# A helical minibinder against the anaerobic ribonucleoside-triphosphate reductase activating protein

The target is a bacterial activating protein for anaerobic ribonucleoside-triphosphate reductase, or possibly one domain of it.

Target sequence: MTDLRLGGLARLSTCDWPGELVATLFCQGCPWRCPYCHNTHLLSATAPAALTWNEAVAFLESRRGLLDGVVFSGGEPTLQTVLPDAIATVRSMGFKIGLHTAGPFPDRLERVLSLVDWVGFDVKAPFEDYDCLTGVTGSGDKARDSLIRLLAAGTQRDIRITADPAWADAGALERIGHDLAALGAEPPRVQAYRPNT

Starting binder: GLNPFELMEQDPEGFKQVLKKLIRGHMRLKPKDPLEAIYQMLVDIFGEVFTPAQMKKLKVFLQKHFNQLAEEVRRELAQ

Folding the sequences together gives this model.
């Protein structure tokens, strides 16, 4: 088992997986640099870890039978190639598995979907606008491909966007709706943006 | 997303559902004092995040509702 790098732990959350009482593991690192990121402290792959993987596992062991599940969130969990092993470990403890992802790595997402009970999938913008938003060429194609694979797997999911006033005007939301409808997906759930202070 | 203290104050019926989940989990463990076990879990998780006054309000809420919620859980498990 290799060490999943963690920037934080929410020991009890009622909002990270609708209807479920969970702990949330905040994975360190993200390949994208979106403006208005919710978790800017998690972007750096080299920032000091907030806790070790062993400390997180020890906490989760103390909560077996008390929590419904564990959500892998953070920056971008699929950035870390040890994610499947980490998921398997937590699943073996009896927890349901949730995943938050923006879908930058379709192949990696697909590899874990059989181990994951629920996905919160974050759509950042209309797919054609992703390169400018994320700072990464081709990122819209990756997000689109990831969502296609998620839909094909049939995993329970919540497709969501953050209503950032700087870009989330009615035209952008309509274009996102068209992008999702073209893939056969449901309309996204709009989340309120809470800027860091 | 609301933290548990905010949930208790802004959506107390929603917070009662969270408490029922905790009660159901603790019934399997059969602690000597289930109310105190649940409260101690909340202290362990939130004691360094919430003020002592906030933790006291959480305890008072739990004390007020525990018996009714526990009875509801018992009835649901018997079905």
């Amino acid at each position: 088992m290799t060490d999943l790098r963690l920037g934080g732990l929410a020991r009890l959350s009622t909002c990270d997986w609708p209807g479920e009482l969970v702990a949330t593991l905040f994975c360190q690192g993200c390949p994208w640099r979106c403006p208005y990121c919710h978790n800017t402290h998690l972007l750096s792959a080299t920032a000091p870890a907030a806790l070790t993987w062993n400390e997180a596992v020890a906490f989760l062991e103390s909560r077996r039978g008390l929590l419904d599940g564990v959500v892998f969130s953070g920056g971008e969990p699929t950035l870390q190639t040890v994610l499947p092993d980490a998921i398997a470990t937590v699943r073996s403890m009896g927890f349901k598995i949730g995943l938050h992802t923006a879908g930058p790595f379709p192949d990696r997402l697909e590899r874990v979907l059989s181990l994951v009970d629920w996905v919160g999938f974050d759509v950042k913008a209309p797919f054609e606008d992703y390169d400018c938003l994320t700072g990464v060429t081709g990122s819209g194609d990756k997000a689109r491909d990831s969502l296609i694979r998620l839909l094909a797997a049939g995993t329970q999911r919540d497709i969501r966007i953050t209503a950032d006033p700087a870009w989330a005007d009615a035209g952008a939301l309509e274009r996102i709706g068209h992008d999702l409808a073209a893939l056969g997906a449901e309309p996204p759930r709009v989340q309120a943006y809470r800027p860091n202070t | 997303g609301l933290n548990p203290f905010e949930l208790m104050e802004q959506d107390p019926e929603g917070f009662k559902q969270v408490l029922k989940k905790l009660i159901r989990g603790h019934m399997r463990l059969k602690p000597k004092d289930p109310l105190e076990a649940i409260y101690q879990m909340l202290v362990d998780i939130f004691g360094e995040v919430f003020t002592p006054a906030q933790m006291k309000k959480l305890k008072v809420f739990l004390q007020k509702h525990f018996n009714q919620l526990a009875e509801e859980v018992r009835r649901e498990l018997a079905q």

The 79-residue binder sits mostly against target loops. Its N-terminal loop and helix 1 meet target T14, helix 2 lies across target L21 and L66 with a salt bridge to D68, and helix 3 covers target R11, L12 and R63. All structures and binding outcomes here are predicted, not measured. Mutations are in the binder, and each round is compared with the parent sequence, the best design up to that point.

## The contacts of helices 2 and 3

Round 1 tests M41→L, where methionine rests against target R63. Introduced into the binder, it compromises predicted affinity. No reliable pose emerges; the shorter, branched leucine may follow the arginine side chain less easily.

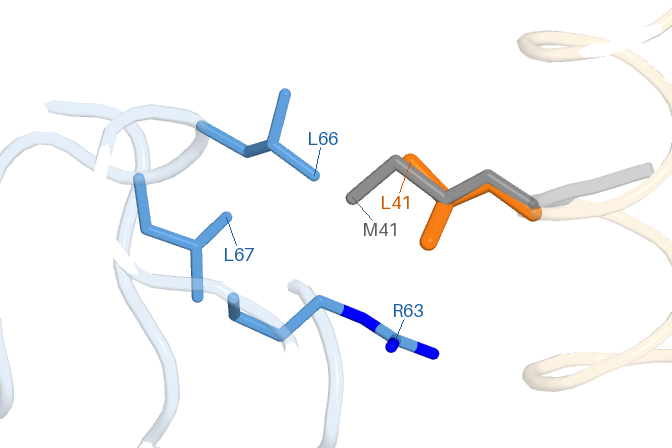
M41→L near target R63, L66 and L67, with the old side chain gray, the new one orange and target residues blue. Only one of the repeated predictions is pictured each time, with dashes for its possible hydrogen bonds; some don't hold up in repeat predictions, and the text doesn't count them.

Round 2 combines L2→I, L22→F and G25→L. The L2 backbone hydrogen-bonds to target T14, L22 packs against target L21, and G25 grazes target G65 and L66. Carrying these mutations, the binder is predicted to bind far worse than the parent sequence. Its placement is uncertain, and added bulk may crowd helix 2 off the target.

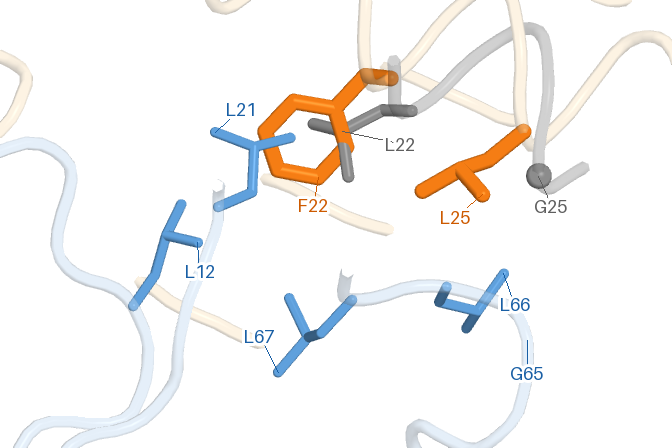
L22→F and G25→L near target L21, G65 and L66.

Round 3 makes P4→M, L29→I and D44→N. L29 leans on target L66, while P4 and D44 brush target L12 and R63, respectively. The variant's affinity is estimated to be far lower than that of the parent sequence. Without a dependable pose, the cause stays unresolved.

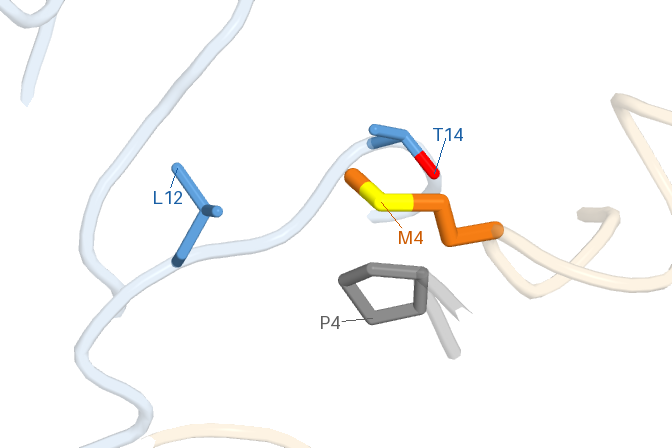
P4→M near target L12 and T14.

Round 4 brings together K21→M, M41→L and F46→L. K21 lies against target L21 and pairs with target D68, M41 meets target R63, and F46 covers target L12. Together, the mutations severely compromise predicted affinity. No clear binding mode results. M41→L is unfavorable alone, and losing the lysine's charge and the aromatic ring plausibly adds to the cost.

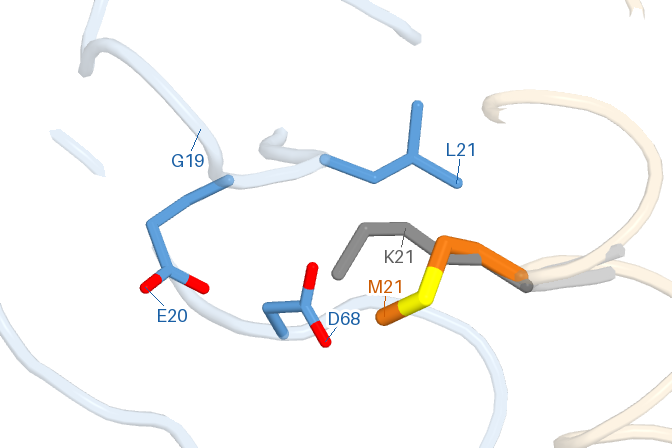
K21→M, overlaid on the earlier pose, near target L21 and D68.

Round 5 introduces V18→S, H26→F and R28→W. V18 contacts target T14 and L21, H26 rests on target L66, and R28 skims target G65. This binder is expected to bind far worse than the parent sequence. It cannot be placed with confidence; serine gives up nonpolar surface, and the larger rings may fit poorly against the loop.

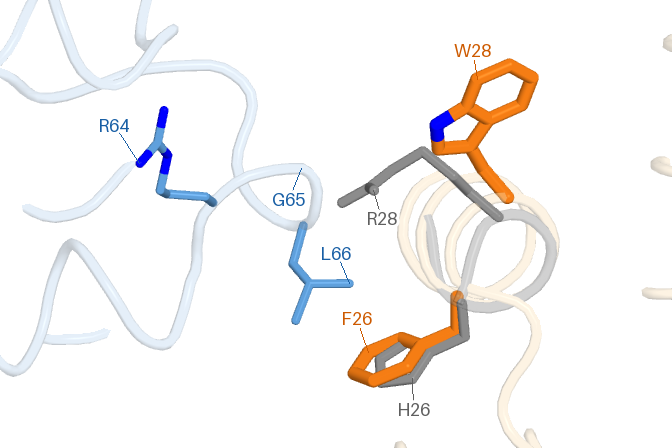
R28→W and H26→F, overlaid on the earlier pose, near target R64, G65 and L66.

## The region around target D68 and R63

Round 6 tests K21→R, L29→N and L42→D. K21 contacts target L21 and D68, L29 packs against target L66, and L42 only grazes target L12. The variant's affinity is estimated to be far higher, and it becomes the parent sequence.

R21 keeps the salt bridge to target D68 and hydrogen-bonds to the backbone of target G19. N29 bonds to the backbone of target R64, while D42 makes no stable contact. Binder E48 now lies against target R11 and pairs with target R63, although binder V18, H26 and I45 lose packing on target T14, L66 and L12, respectively. Loops expose backbone groups that polar side chains can satisfy, which may explain the gain, but no mutation is isolated here.

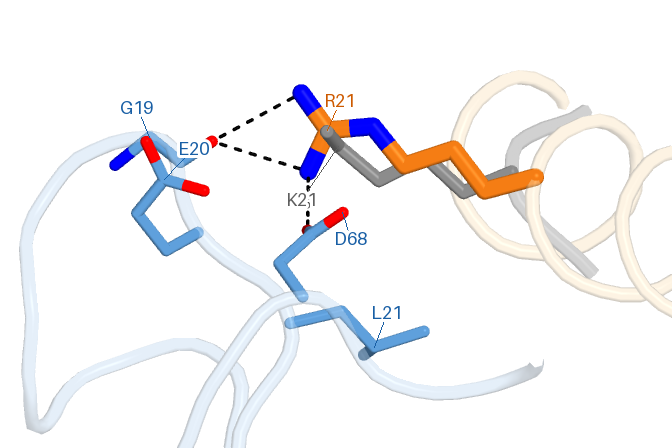
K21→R near target G19, L21 and D68.

Round 7 makes G14→A, M41→E and Q63→E, at binder positions without steady target contact in the parent sequence. Introduced together, they compromise predicted affinity. E41 merely brushes target R63 and L66. Binder H26 and I45 gain packing on target L66 and R11, and binder D42 replaces E48 as the partner of target R63. Extra acid near that arginine may disturb a better pairing.

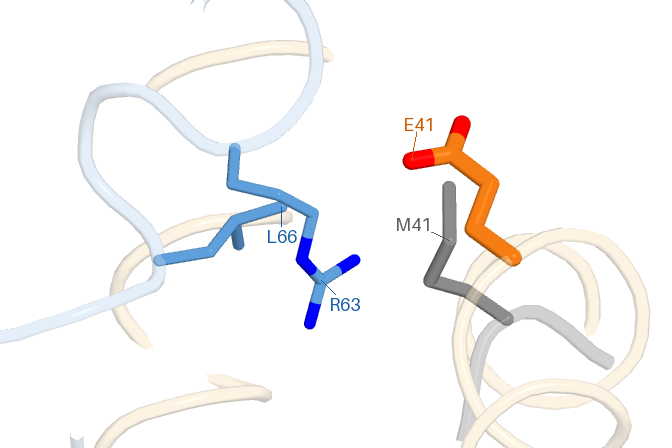
M41→E near target R63 and L66, with the old binder overlaid on the new pose.

Round 8 combines E6→R, I45→L and V49→T. The old contacts are light: E6 with target R194, I45 with target L12, R63 and L66, and V49 with target R11 and L12. With these mutations, the binder is predicted to bind far worse than the parent sequence. No trustworthy pose is found. R6 could repel target R194, and helix 3 may pack less well.

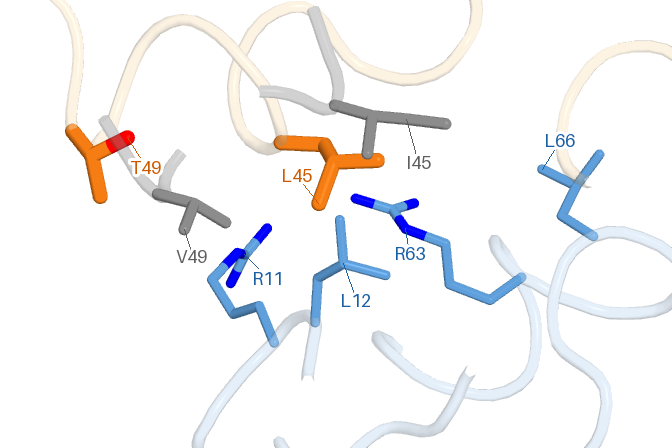
I45→L and V49→T near target R11, L12, R63 and L66.

Round 9 introduces N3→T, R21→K and Q63→N. N3 brushes target T14 and C15, R21 engages target G19 and D68, and Q63 has no lasting contact. The variant's affinity is estimated to be higher, and it becomes the parent sequence. K21 retains both polar interactions and also packs against target L21 and D68. T3 grazes target T14 and R194, and N63 stays uninvolved. Lysine may fit more snugly, though the credit cannot be divided.

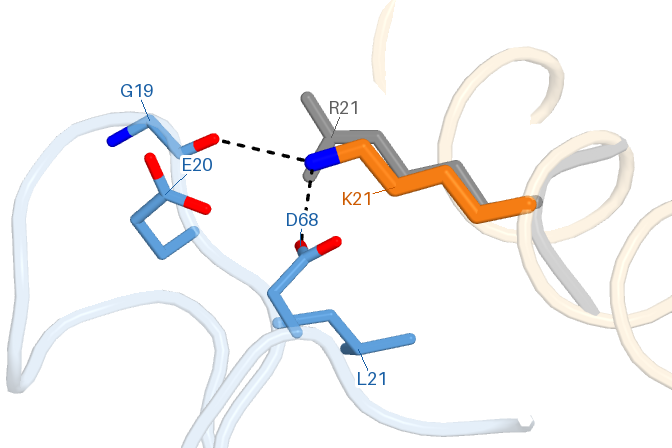
R21→K near target G19, L21 and D68.

Round 10 tests D42→L alone, where aspartate has no steady target contact. Introduced into the binder, it improves predicted affinity and is carried forward. L42 makes no steady contact either, and binder M41 loses packing on target L66, so the contacts do not explain the gain. Leucine favors helices and may stabilize the binder itself.

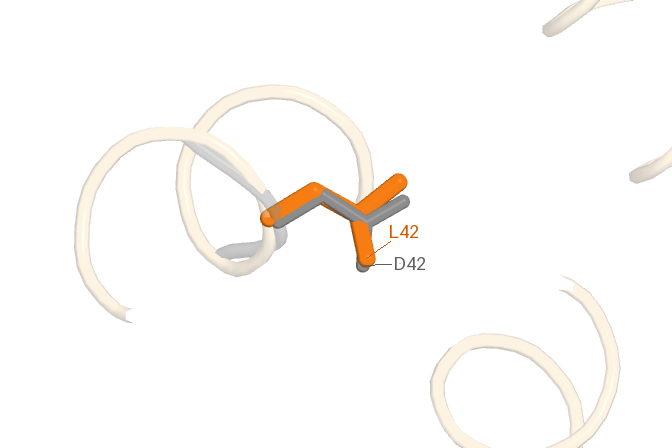
D42→L, with no target residue close enough to be drawn.

## The surface from target T14 to L21

Round 11 makes L2→Y, R28→E and F46→V. The L2 backbone bonds to target T14, R28 has no stable partner, and F46 covers target L12. Carrying these mutations, the binder is predicted to bind far worse than the parent sequence. Y2 and V46 keep the old contacts and E28 gains none, but binder N29 loses its bond to target R64. That loss, or valine's smaller surface, may be responsible.

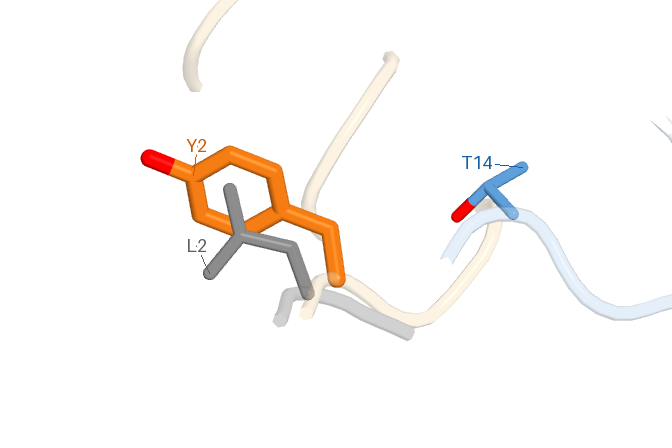
L2→Y beside target T14.

Round 12 combines P4→I, L7→F and L22→N. P4 rests on target L12 and T14, L7 on target T14, and L22 on target L21 and L66. The variant's affinity is estimated to be far lower than that of the parent sequence. Its pose is unresolved; these nonpolar contacts may depend closely on side-chain shape.

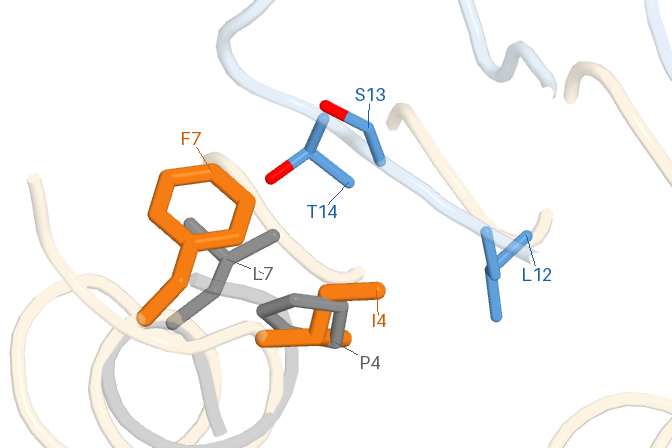
P4→I and L7→F near target L12, S13 and T14.

Round 13 introduces L2→I, P4→A and K21→E. L2 bonds to target T14, P4 packs against target L12 and T14, and K21 engages target G19 and D68. Together, the mutations sharply compromise predicted affinity. I2 preserves the backbone bond, but A4 only skims its neighbors. E21 rests on target L21 and brings negative charge close to target D68, so repulsion probably compounds the thinner packing.

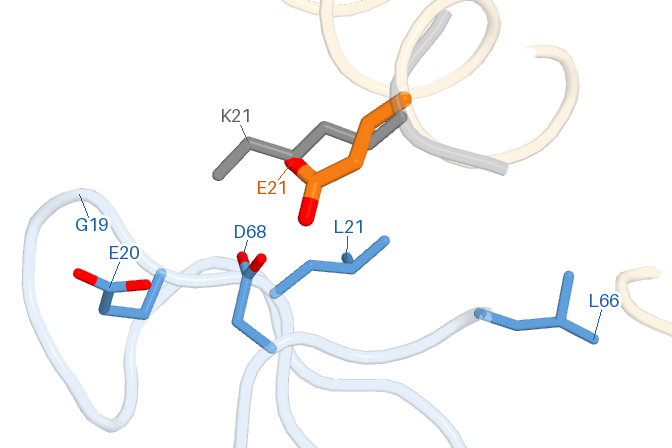
K21→E near target G19, L21 and D68.

Round 14 tests L7→V, K21→D and L22→M. L7 contacts target T14, K21 pairs with target D68, and L22 spans target L21 and L66. This binder is expected to bind far worse than the parent sequence. No convincing pose forms. An acid facing target D68 is again a suspect, alongside the reshaped leucine positions.

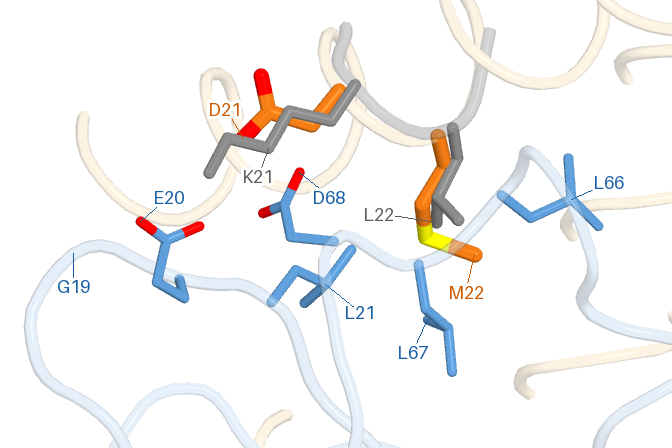
K21→D and L22→M near target L21, L66 and D68.

Round 15 makes E6→Y, L7→T and L22→Y. E6 forms a salt bridge with target R194, L7 meets target T14, and L22 lies on target L21 and L66. The variant's affinity is estimated to be far lower than that of the parent sequence. Its placement is unreliable, perhaps because a charge pair and well-fitted leucines disappear together.

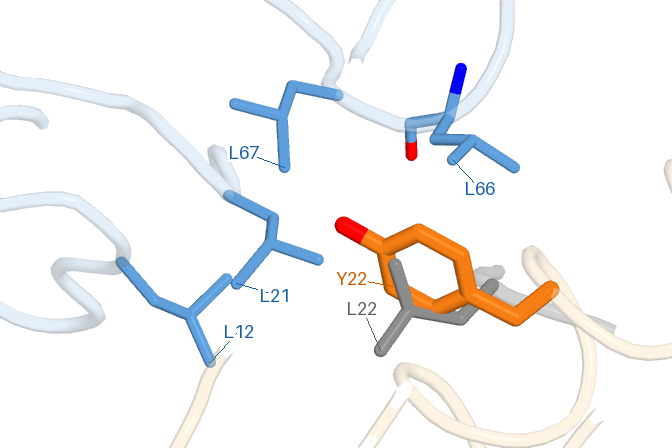
L22→Y, overlaid on the earlier pose, near target L12, L21 and L66.

## The complex

The best design comes from round 10: GLTPFELMEQDPEGFKQVLKKLIRGHMRNKPKDPLEAIYQMLVDIFGEVFTPAQMKKLKVFLNKHFNQLAEEVRRELAQ

It is predicted to bind far better than the start, with a confidently modelled interface, and differs only by N3→T, L29→N and Q63→N. Since positions 21 and 42 revert without apparent cost, N29 is the likeliest source of the round 6 gain, although it is never tested alone.

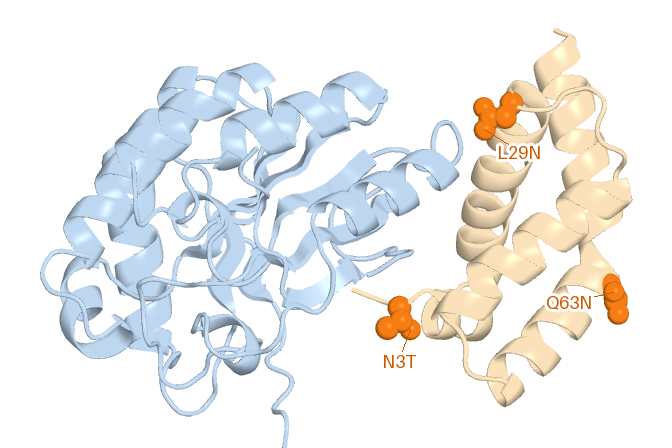
The final complex, with the target pale blue, the binder pale orange and side chains that differ from the start as orange spheres.

## What the target wants

The predictions favor nonpolar packing bordered by polar anchors. Binder P4, I45 and F46 cover target L12, P4 and L7 meet target T14, V18 and L22 rest on target L21, and L22 also reaches target L66. Around these, the models favor a positive side chain at binder position 21 for target D68 and G19, asparagine at 29 for the target R64 backbone, and glutamates at 6 and 48 for target R194 and R63. The bond from binder position 2 to target T14 uses the backbone and survives different side chains.

The predictions disfavor neutral or acidic residues at binder position 21, aspartate at 42, and replacement of P4, L7, L22, M41 or F46. Apart from M41→L and the comparison at position 42, these cautions rest on combined mutations, so individual costs remain uncertain.